The target is pyridoxamine 5'-phosphate oxidase.

Target sequence: MKPELPWLGEQRCLALLESTSVGRVVYTVGALPAVLPARFRLDEHGVTLRADGGAALVRAVDGSLVAFEADEVSAVDGSGWSVTVLGPARVIAQPGGGPAERTGHSGQVVIRIHPELVTGRTLHGSRTP

Starting minibinder sequence: MKSEEELALFLRTGSYLYRFYEHKGGDISKFNEDNKKALKLFIEYLKENPDYAKKFFKELKEQ

Computed backbone of the complex, before any changes:
Amino acid sequence: MKPELPWLGEQRCLALLESTSVGRVVYTVGALPAVLPARFRLDEHGVTLRADGGAALVRAVDGSLVAFEADEVSAVDGSGWSVTVLGPARVIAQPGGGPAERTGHSGQVVIRIHPELVTGRTLHGSRTP
Amino acid sequence: MKSEEELALFLRTGSYLYRFYEHKGGDISKFNEDNKKALKLFIEYLKENPDYAKKFFKELKEQ
């Protein structure tokens, strides 16, 4: 019997994203990959996350096509899932916050990623790949 | 390539950009310059690695 489809429907992917709170943004700087791990939430506007970042991060991410990834692997048998959200990102100013220099800390930004394409798959852990 | 982790990240990033490119019917007007450069490097990798490319395109069609 063939295994079930390895690719998940969008609604299942979104449900999996809601079940966890940590993921990572994968973006490009000068044709090279960069990764920003972050806590996130899925809300009515898409994937929303906060990150420590300066002008370089804002420039690289704001108005850019990015990926957001989350996954989970079971310690019981290595099974799990991986979900990727692809879409445009926007940087949103923090409420009540100006530039980081006014707070005396590195600036935090809010990044919102619109889920234009959502893909995901299950991971089979009962057998070595 | 420097390491297996760096190669994996490169391929992951490129594949995401390529999937978006295909999703948009080849329209790259929404890609910023860094996105375009990364996509170009990934396409070059596909040309130089036909076994990987065959697997990648097979999975892409299955979505």
């Amino acid at each position: 019997m063939k295994p079930e489809l390895p690719w998940l429907g969008e609604q299942r992917c979104l449900a999996l994203l809601e079940s966890t709170s940590v993921g990572r943004v994968v973006y490009t700087v000068g044709a090279l990959p960069a990764v920003l791990p972050a806590r996130f939430r899925l809300d009515e506007h898409g994937v929303t996350l906060r990150a420590d970042g300066g002008a370089a991060l804002v420039r690289a991410v704001d108005g850019s096509l990015v990926a957001f990834e989350a996954d989970e692997v079971s310690a019981v048998d290595g099974s799990g899932w991986s979900v990727t959200v692809l879409g445009p990102a926007r940087v949103i100013a923090q409420p009540g916050g100006g530039p980081a220099e006014r707070t005396g800390h590195s600036g935090q930004v809010v990044i919102r990623i619109h889920p234009e394409l959502v893909t995901g798959r299950t991971l089979h852990g009962s057998r070595t790949p | 390539m420097k390491s297996e982790e760096e190669l994996a990240l490169f391929l992951r990033t490129g594949s995401y950009l390529y999937r978006f490119y295909e999703h948009k019917g080849g329209d790259i007007s929404k890609f910023n310059e860094d996105n375009k450069k990364a996509l170009k490097l990934f396409i070059e990798y596909l040309k130089e690695n036909p076994d990987y490319a065959k697997k990648f395109f097979k999975e892409l069609k299955e979505q």

Binding was never measured; all structures and outcomes described here are computed predictions.

## Mutant 1

The Phe31→Ile + Glu62→Phe substitutions greatly reduce predicted affinity. In the starting binder, loop residue Phe31 rests against target Leu65, while Glu62 in helix 3 grazes target Trp7. The mutant cannot be placed reliably, and the two effects cannot be separated.

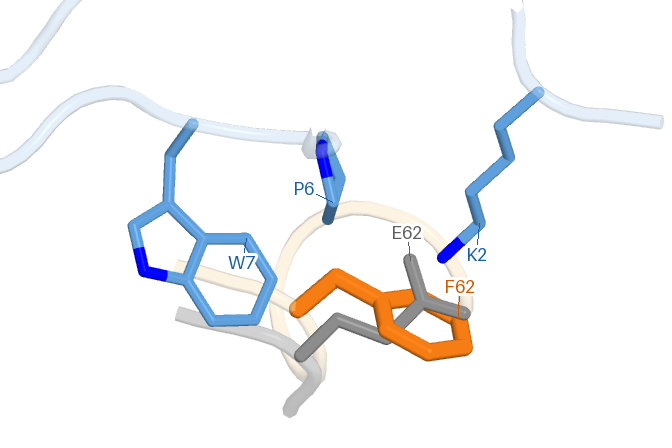
Glu62→Phe near target Lys2, Pro6 and Trp7, with the old side chain gray, the new one orange and target residues blue. The close-ups each come from a single predicted structure, whose polar contacts are dashed; some don't hold up in repeat predictions, and the text doesn't count them.

## Mutant 2

In silico, Phe31→Ala alone should lower affinity sharply. No dependable binding mode remains, suggesting that a methyl group cannot replace the phenyl ring as a hydrophobic cover for target Leu65.

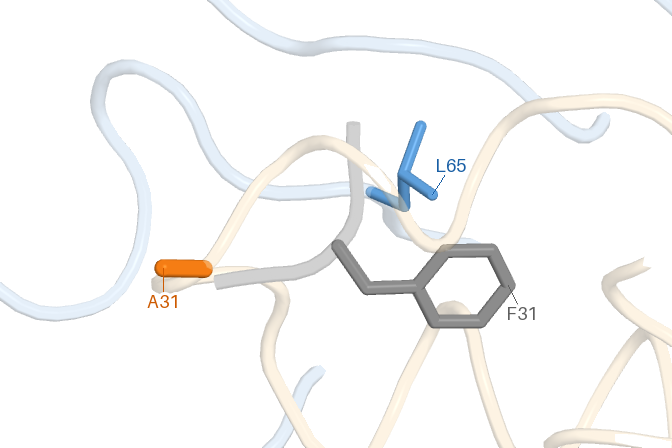
Phe31→Ala, superimposed on the parent pose, beside target Leu65.

## Mutant 3

With Phe10→Arg + Lys37→Glu in place, the binder is expected to bind far worse. Phe10 in helix 1 originally brushes target Pro33, and Lys37 in helix 2 lies against target Ala31. Altered charges may be poorly tolerated beside these nonpolar residues, but the mutant's placement is too uncertain to tell.

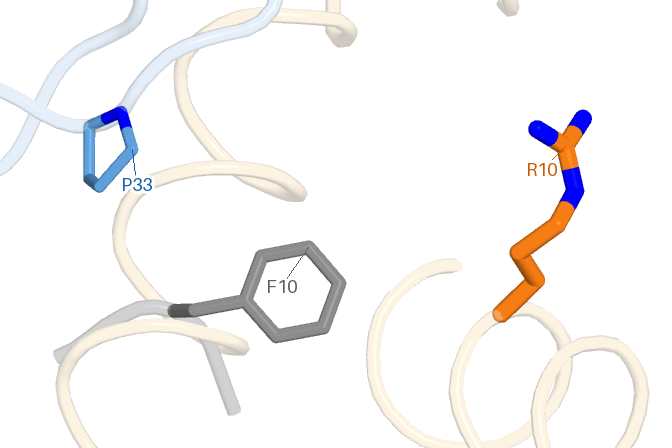
Phe10→Arg, superimposed on the parent pose, beside target Pro33.

## Mutant 4

The His23→Tyr + Lys30→Gln substitutions enhance predicted affinity, and this mutant becomes the parent sequence. In helix 1, Tyr23 keeps histidine's contact with target Leu117 and also reaches target Glu116, hydrogen-bonding to its backbone. Loop residue Gln30 remains peripheral, and binder Asn32 loses its hydrogen bond to target Ser64. Tyrosine's longer reach may explain the gain, although neither substitution is tested alone.

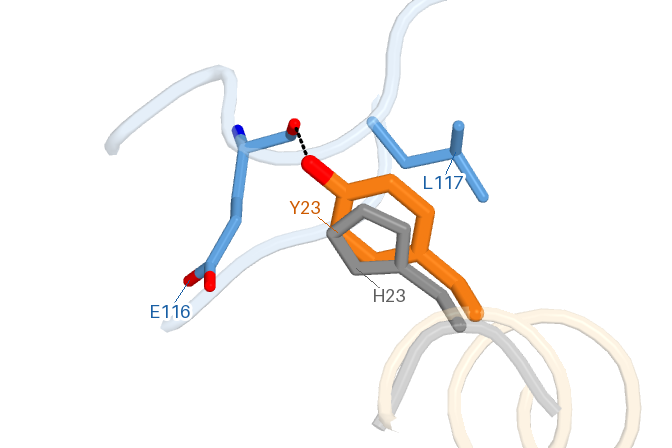
His23→Tyr with target Glu116 and Leu117.

## Mutant 5

By computation, Asn35→Val should lower affinity. In the parent sequence, this helix 2 asparagine hydrogen-bonds to target Ser64 and the backbone of target Leu65. Valine has no polar side-chain atoms and only skims these residues, so the loss probably reflects the missing amide.

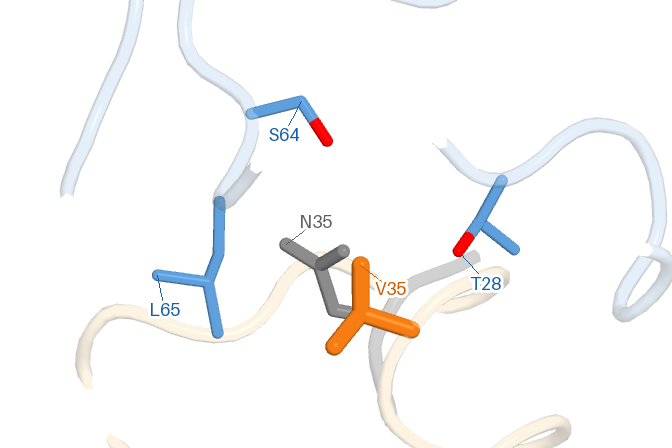
Asn35→Val with target Thr28, Ser64 and Leu65.

## Mutant 6

Carrying Gln30→Lys + Asn32→Ser + Asn35→Gln + Gln63→Arg, the binder is predicted to bind much more weakly. In the parent sequence, Asn32 and Asn35 engage the target's Ser64–Leu65 segment, and Gln63 meets target Trp7. A longer side chain at position 35 could misplace the amide, but no reliable complex emerges to identify the cause.

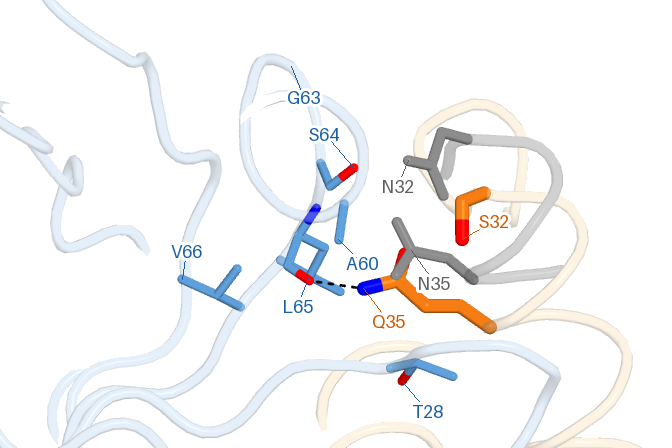
Asn35→Gln + Asn32→Ser near target Thr28, Ser64 and Leu65.

## Mutant 7

The Leu9→Pro + Tyr23→Met substitutions severely reduce modelled affinity, leaving the binder's position unresolved. Leu9 normally contacts target Pro33 and Val35, and proline may both remove that packing and distort helix 1. Methionine also lacks the hydroxyl with which Tyr23 can bond to target Glu116.

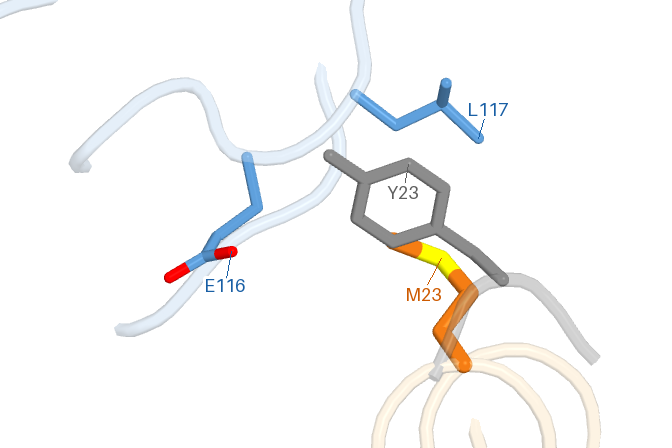
Tyr23→Met with target Glu116 and Leu117.

## Mutant 8

In silico, Asn35→Thr should weaken binding. Threonine makes only glancing contact with target Thr28 and Leu65, and the hydrogen bonds to target Ser64 and Leu65 disappear. Together with the valine result, this suggests that the site needs asparagine's reach and geometry as well as polarity.

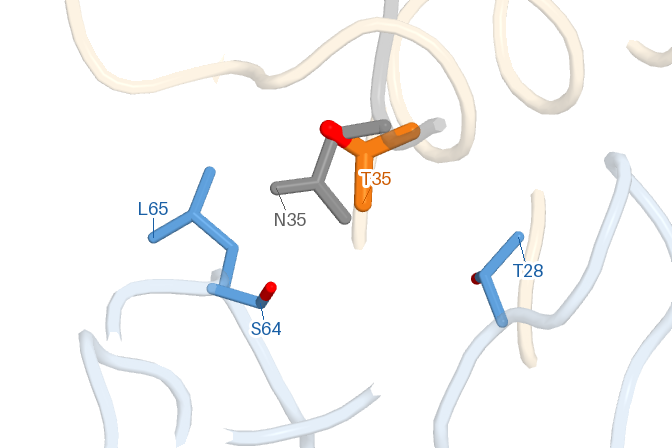
Asn35→Thr with target Thr28, Ser64 and Leu65.

## Mutant 9

With Gln30→Asn + Phe31→Tyr in its loop, the binder is expected to bind worse. Asn30 gains a backbone hydrogen bond to target Leu65 and contact with target Pro88, while Tyr31 preserves the ring's contact with Leu65. However, binder Asn35 loses its bond to target Ser64, so the new loop contacts may come at a neighbour's expense.

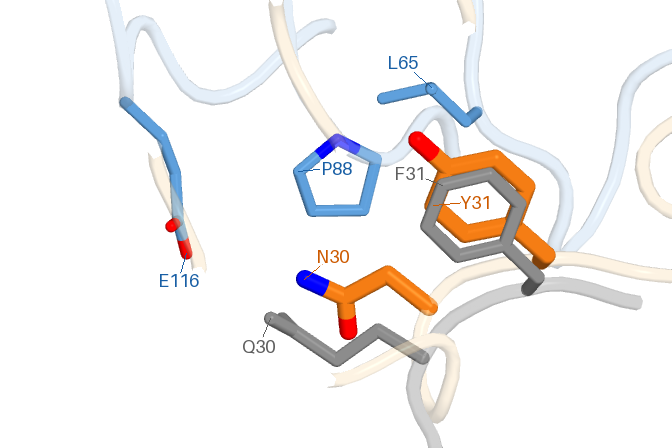
Gln30→Asn + Phe31→Tyr with target Leu65, Pro88 and Glu116.

## Mutant 10

The Thr13→Met substitution greatly enhances predicted affinity and enters the parent sequence. From helix 1, threonine reaches target Val26 and Pro33; methionine retains these and adds target Tyr27 and Thr28. Its long, flexible, nonpolar side chain probably fits this largely hydrophobic surface better than a short, hydroxyl-bearing one.

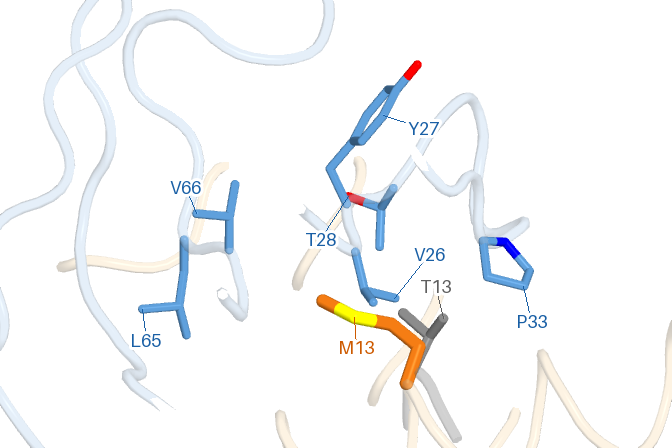
Thr13→Met near target Val26, Tyr27, Thr28 and Pro33.

## Mutant 11

By computation, Tyr16→His + Leu17→Phe + Leu41→Lys + Gln63→Ser should raise affinity, and all are carried forward. In helix 1, the smaller His16 preserves tyrosine's hydrogen bond to target Glu69 and its packing against target Ala67, Thr84 and Leu86. Phe17 settles against target Leu65, which leucine only grazes. Lys41 in helix 2 largely withdraws from target Ala31, and Ser63 keeps the contact with target Trp7. Binder Met13 meanwhile trades target Tyr27 for Leu32. Fuller coverage of Leu65 may contribute, but no substitution is isolated.

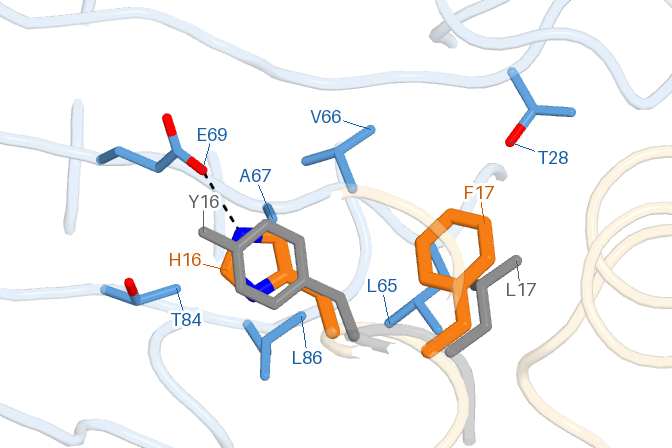
Tyr16→His + Leu17→Phe near target Leu65, Ala67, Glu69, Thr84 and Leu86.

## Mutant 12

With Arg19→Trp + Phe20→Ser in helix 1, the binder is predicted to bind far worse. Arg19 is marginal to the interface, whereas Phe20 sits among target Leu65, Leu86, Glu116 and Leu117. The mutant has no well-defined placement, plausibly because serine cannot cover this leucine-rich patch, although the bulky tryptophan may also interfere.

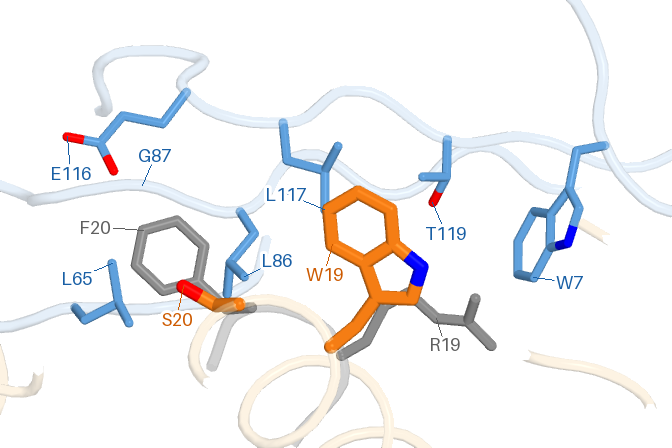
Phe20→Ser + Arg19→Trp near target Trp7, Leu65, Leu86 and Leu117.

## Mutant 13

The Phe17→Val + Tyr23→Trp substitutions strongly reduce computed affinity. Val17 scarcely reaches target Leu65. Trp23 lies against target Glu116 and Leu117 but lacks tyrosine's hydrogen bond to the Glu116 backbone. Either loss could matter, and the larger ring evidently does not compensate.

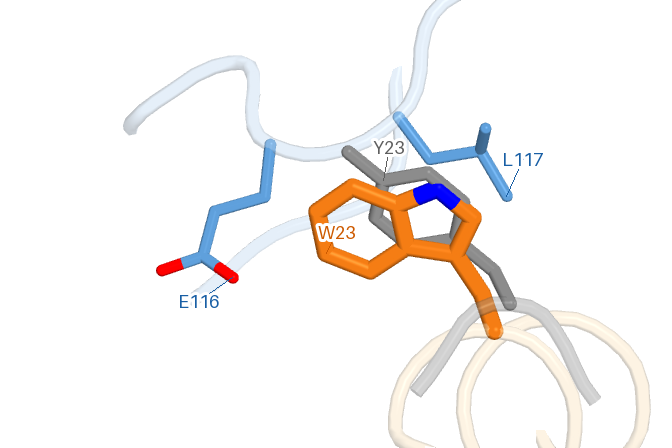
Tyr23→Trp with target Glu116 and Leu117.

## Mutant 14

In silico, Lys2→Phe + Phe17→Leu + Ile28→Thr + Ser63→Gln should lower affinity substantially. Binder positions 2 and 28 have no persistent target contact before or after, while Leu17 and Gln63 still meet target Leu65 and Trp7, respectively. Binder Met13 loses target Leu32, and Gln30 loses a hydrogen bond that it makes to target Glu116 in the parent sequence. These modest changes do not clearly explain so large a decline.

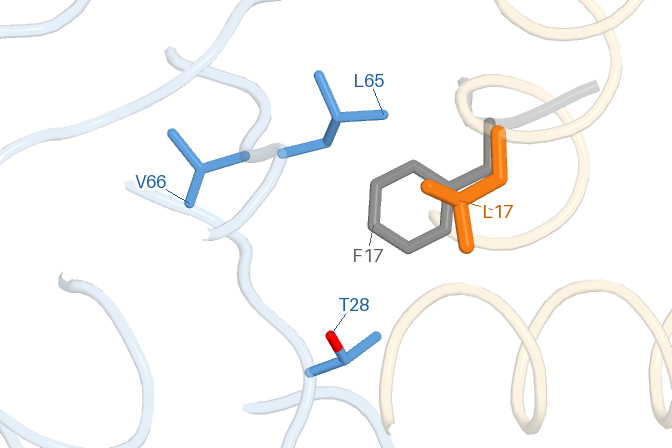
Phe17→Leu with target Thr28, Leu65 and Val66.

## Mutant 15

With Phe20→Leu + Lys37→Met in place, weaker binding is expected. Leu20 retains target Leu65, Leu86 and Glu116 but no longer reaches Leu117, while Met37 meets target Ala31 as lysine does. Binder Tyr23 and Gln30 also lose their hydrogen bonds to target Glu116. Leucine thus appears to be only a partial replacement for the ring, though Met37 may share responsibility.

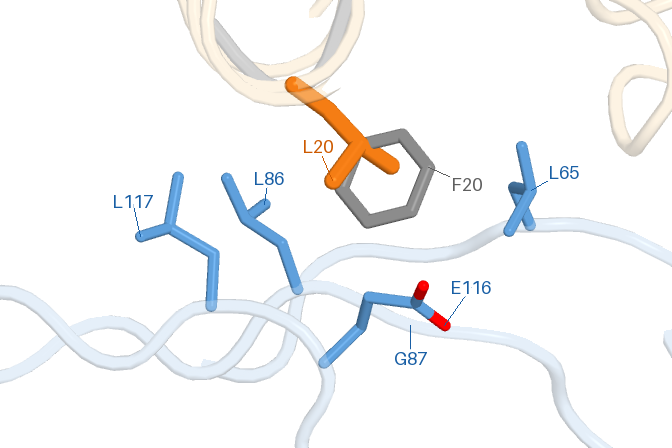
Phe20→Leu near target Leu65, Leu86, Glu116 and Leu117.

## Mutant 16

The Phe20→Asn substitution drastically reduces predicted affinity, and no credible complex is obtained. This single change isolates the importance of Phe20. A small polar amide is presumably ill suited to burial among target Leu65, Leu86 and Leu117.

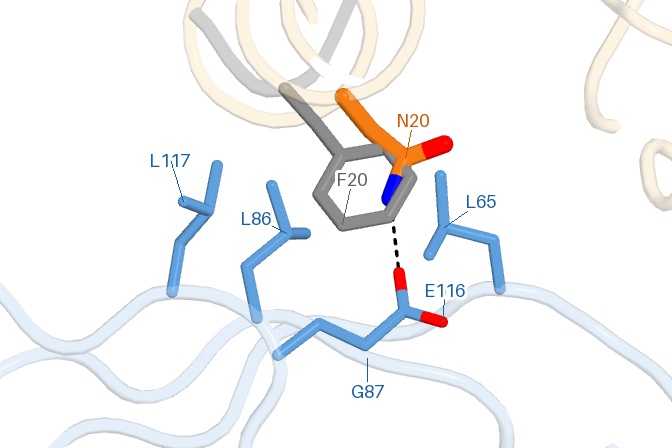
Phe20→Asn near target Leu65, Leu86 and Leu117.

## Mutant 17

By computation, His16→Met + Glu62→Val should lower affinity greatly. Met16 keeps target Ala67 and Leu86 and adds Val26, but loses target Thr84 and the hydrogen bond to target Glu69. Val62 merely brushes target Trp7, with which Glu62 forms a backbone hydrogen bond. Since tyrosine and histidine both bond to Glu69, position 16 may need a donor, although the change at 62 confounds this inference.

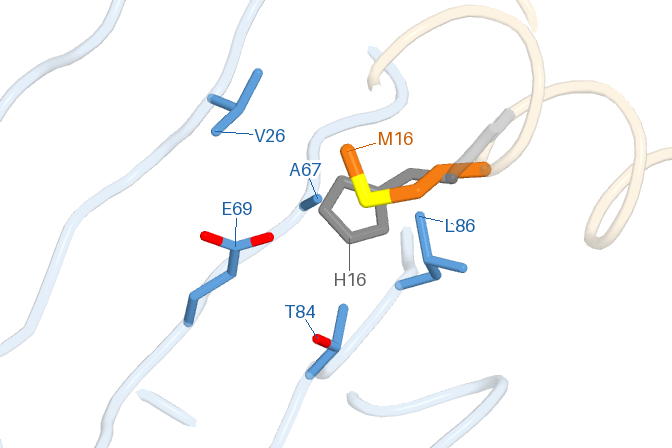
His16→Met with target Val26, Ala67, Glu69, Thr84 and Leu86.

## Mutant 18

Bearing Phe20→Arg + Glu62→Asp, the binder is predicted to bind much worse and cannot be positioned with confidence. Arginine would bring a charge into the target's leucine patch, a cost that nearby target Glu116 may not offset. Shortening Glu62 might also disturb its interaction with target Trp7.

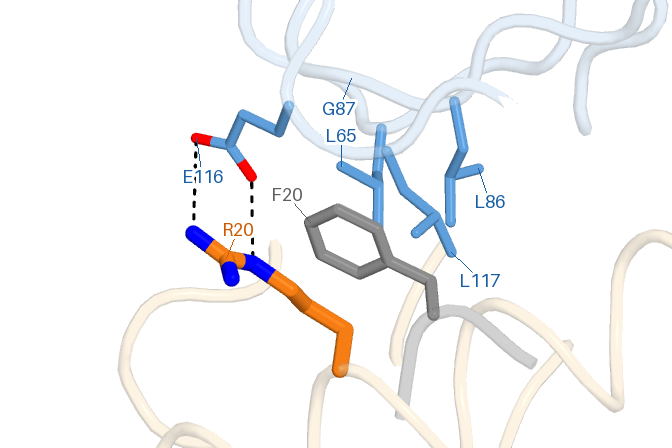
Phe20→Arg near target Leu65, Leu86, Glu116 and Leu117.

## Mutant 19

The Leu9→Met + Arg12→Lys substitutions are roughly neutral for predicted affinity and are not retained. In helix 1, Met9 preserves the packing against target Pro33 and Val35, and Lys12 preserves the salt bridge to target Glu69. Arginine's close approach to the like-charged target Arg24 disappears, but so does the bond from binder Asn35 to target Ser64. Conserved side-chain chemistry probably accounts for the tolerance.

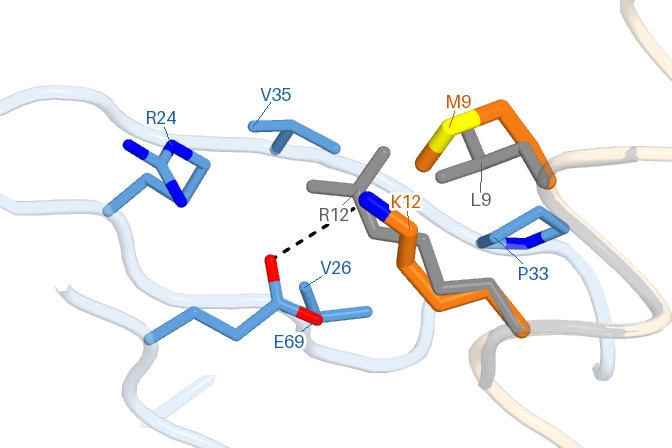
Arg12→Lys + Leu9→Met near target Arg24, Pro33, Val35 and Glu69.

## The resulting design

The best design is mutant 11, which carries Thr13→Met + Tyr16→His + Leu17→Phe + His23→Tyr + Lys30→Gln + Leu41→Lys + Gln63→Ser. Its interface is modelled with confidence, and it is predicted to bind far better than the starting design.

Final sequence: MKSEEELALFLRMGSHFYRFYEYKGGDISQFNEDNKKALKKFIEYLKENPDYAKKFFKELKES

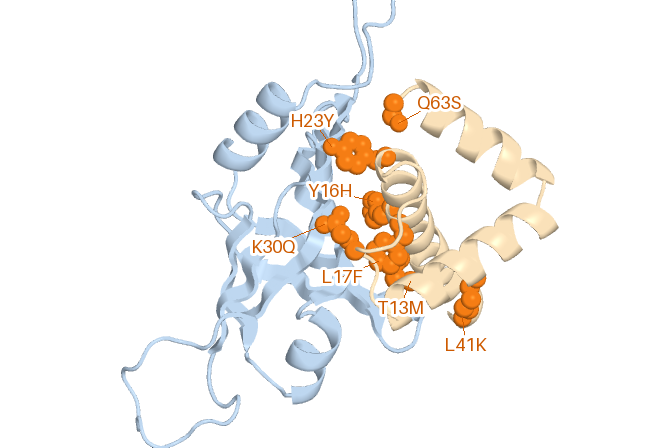
The final complex, with the target pale blue, the binder pale orange and side chains that differ from the start as orange spheres.

The predictions favor a binder that covers the target's hydrophobic strand residues with large nonpolar side chains. Single substitutions support Met13 against target Val26 and Pro33, Phe20 among target Leu65, Leu86 and Leu117, and Phe31 against target Leu65. Phe17 appears to reinforce this patch, though it is only tested in combination.

Around this core, they favor well-placed polar groups, most clearly Asn35 beside target Ser64 and the Leu65 backbone. Combined substitutions also point to a hydrogen-bonding ring at position 16 for target Glu69, and to Tyr23 for the backbone of target Glu116. Leucine or methionine appears acceptable at position 9, as does arginine or lysine at position 12. The changes to avoid are small, polar or charged residues at position 20, truncation at 31, β-branched residues at 35 and, less certainly, proline within helix 1.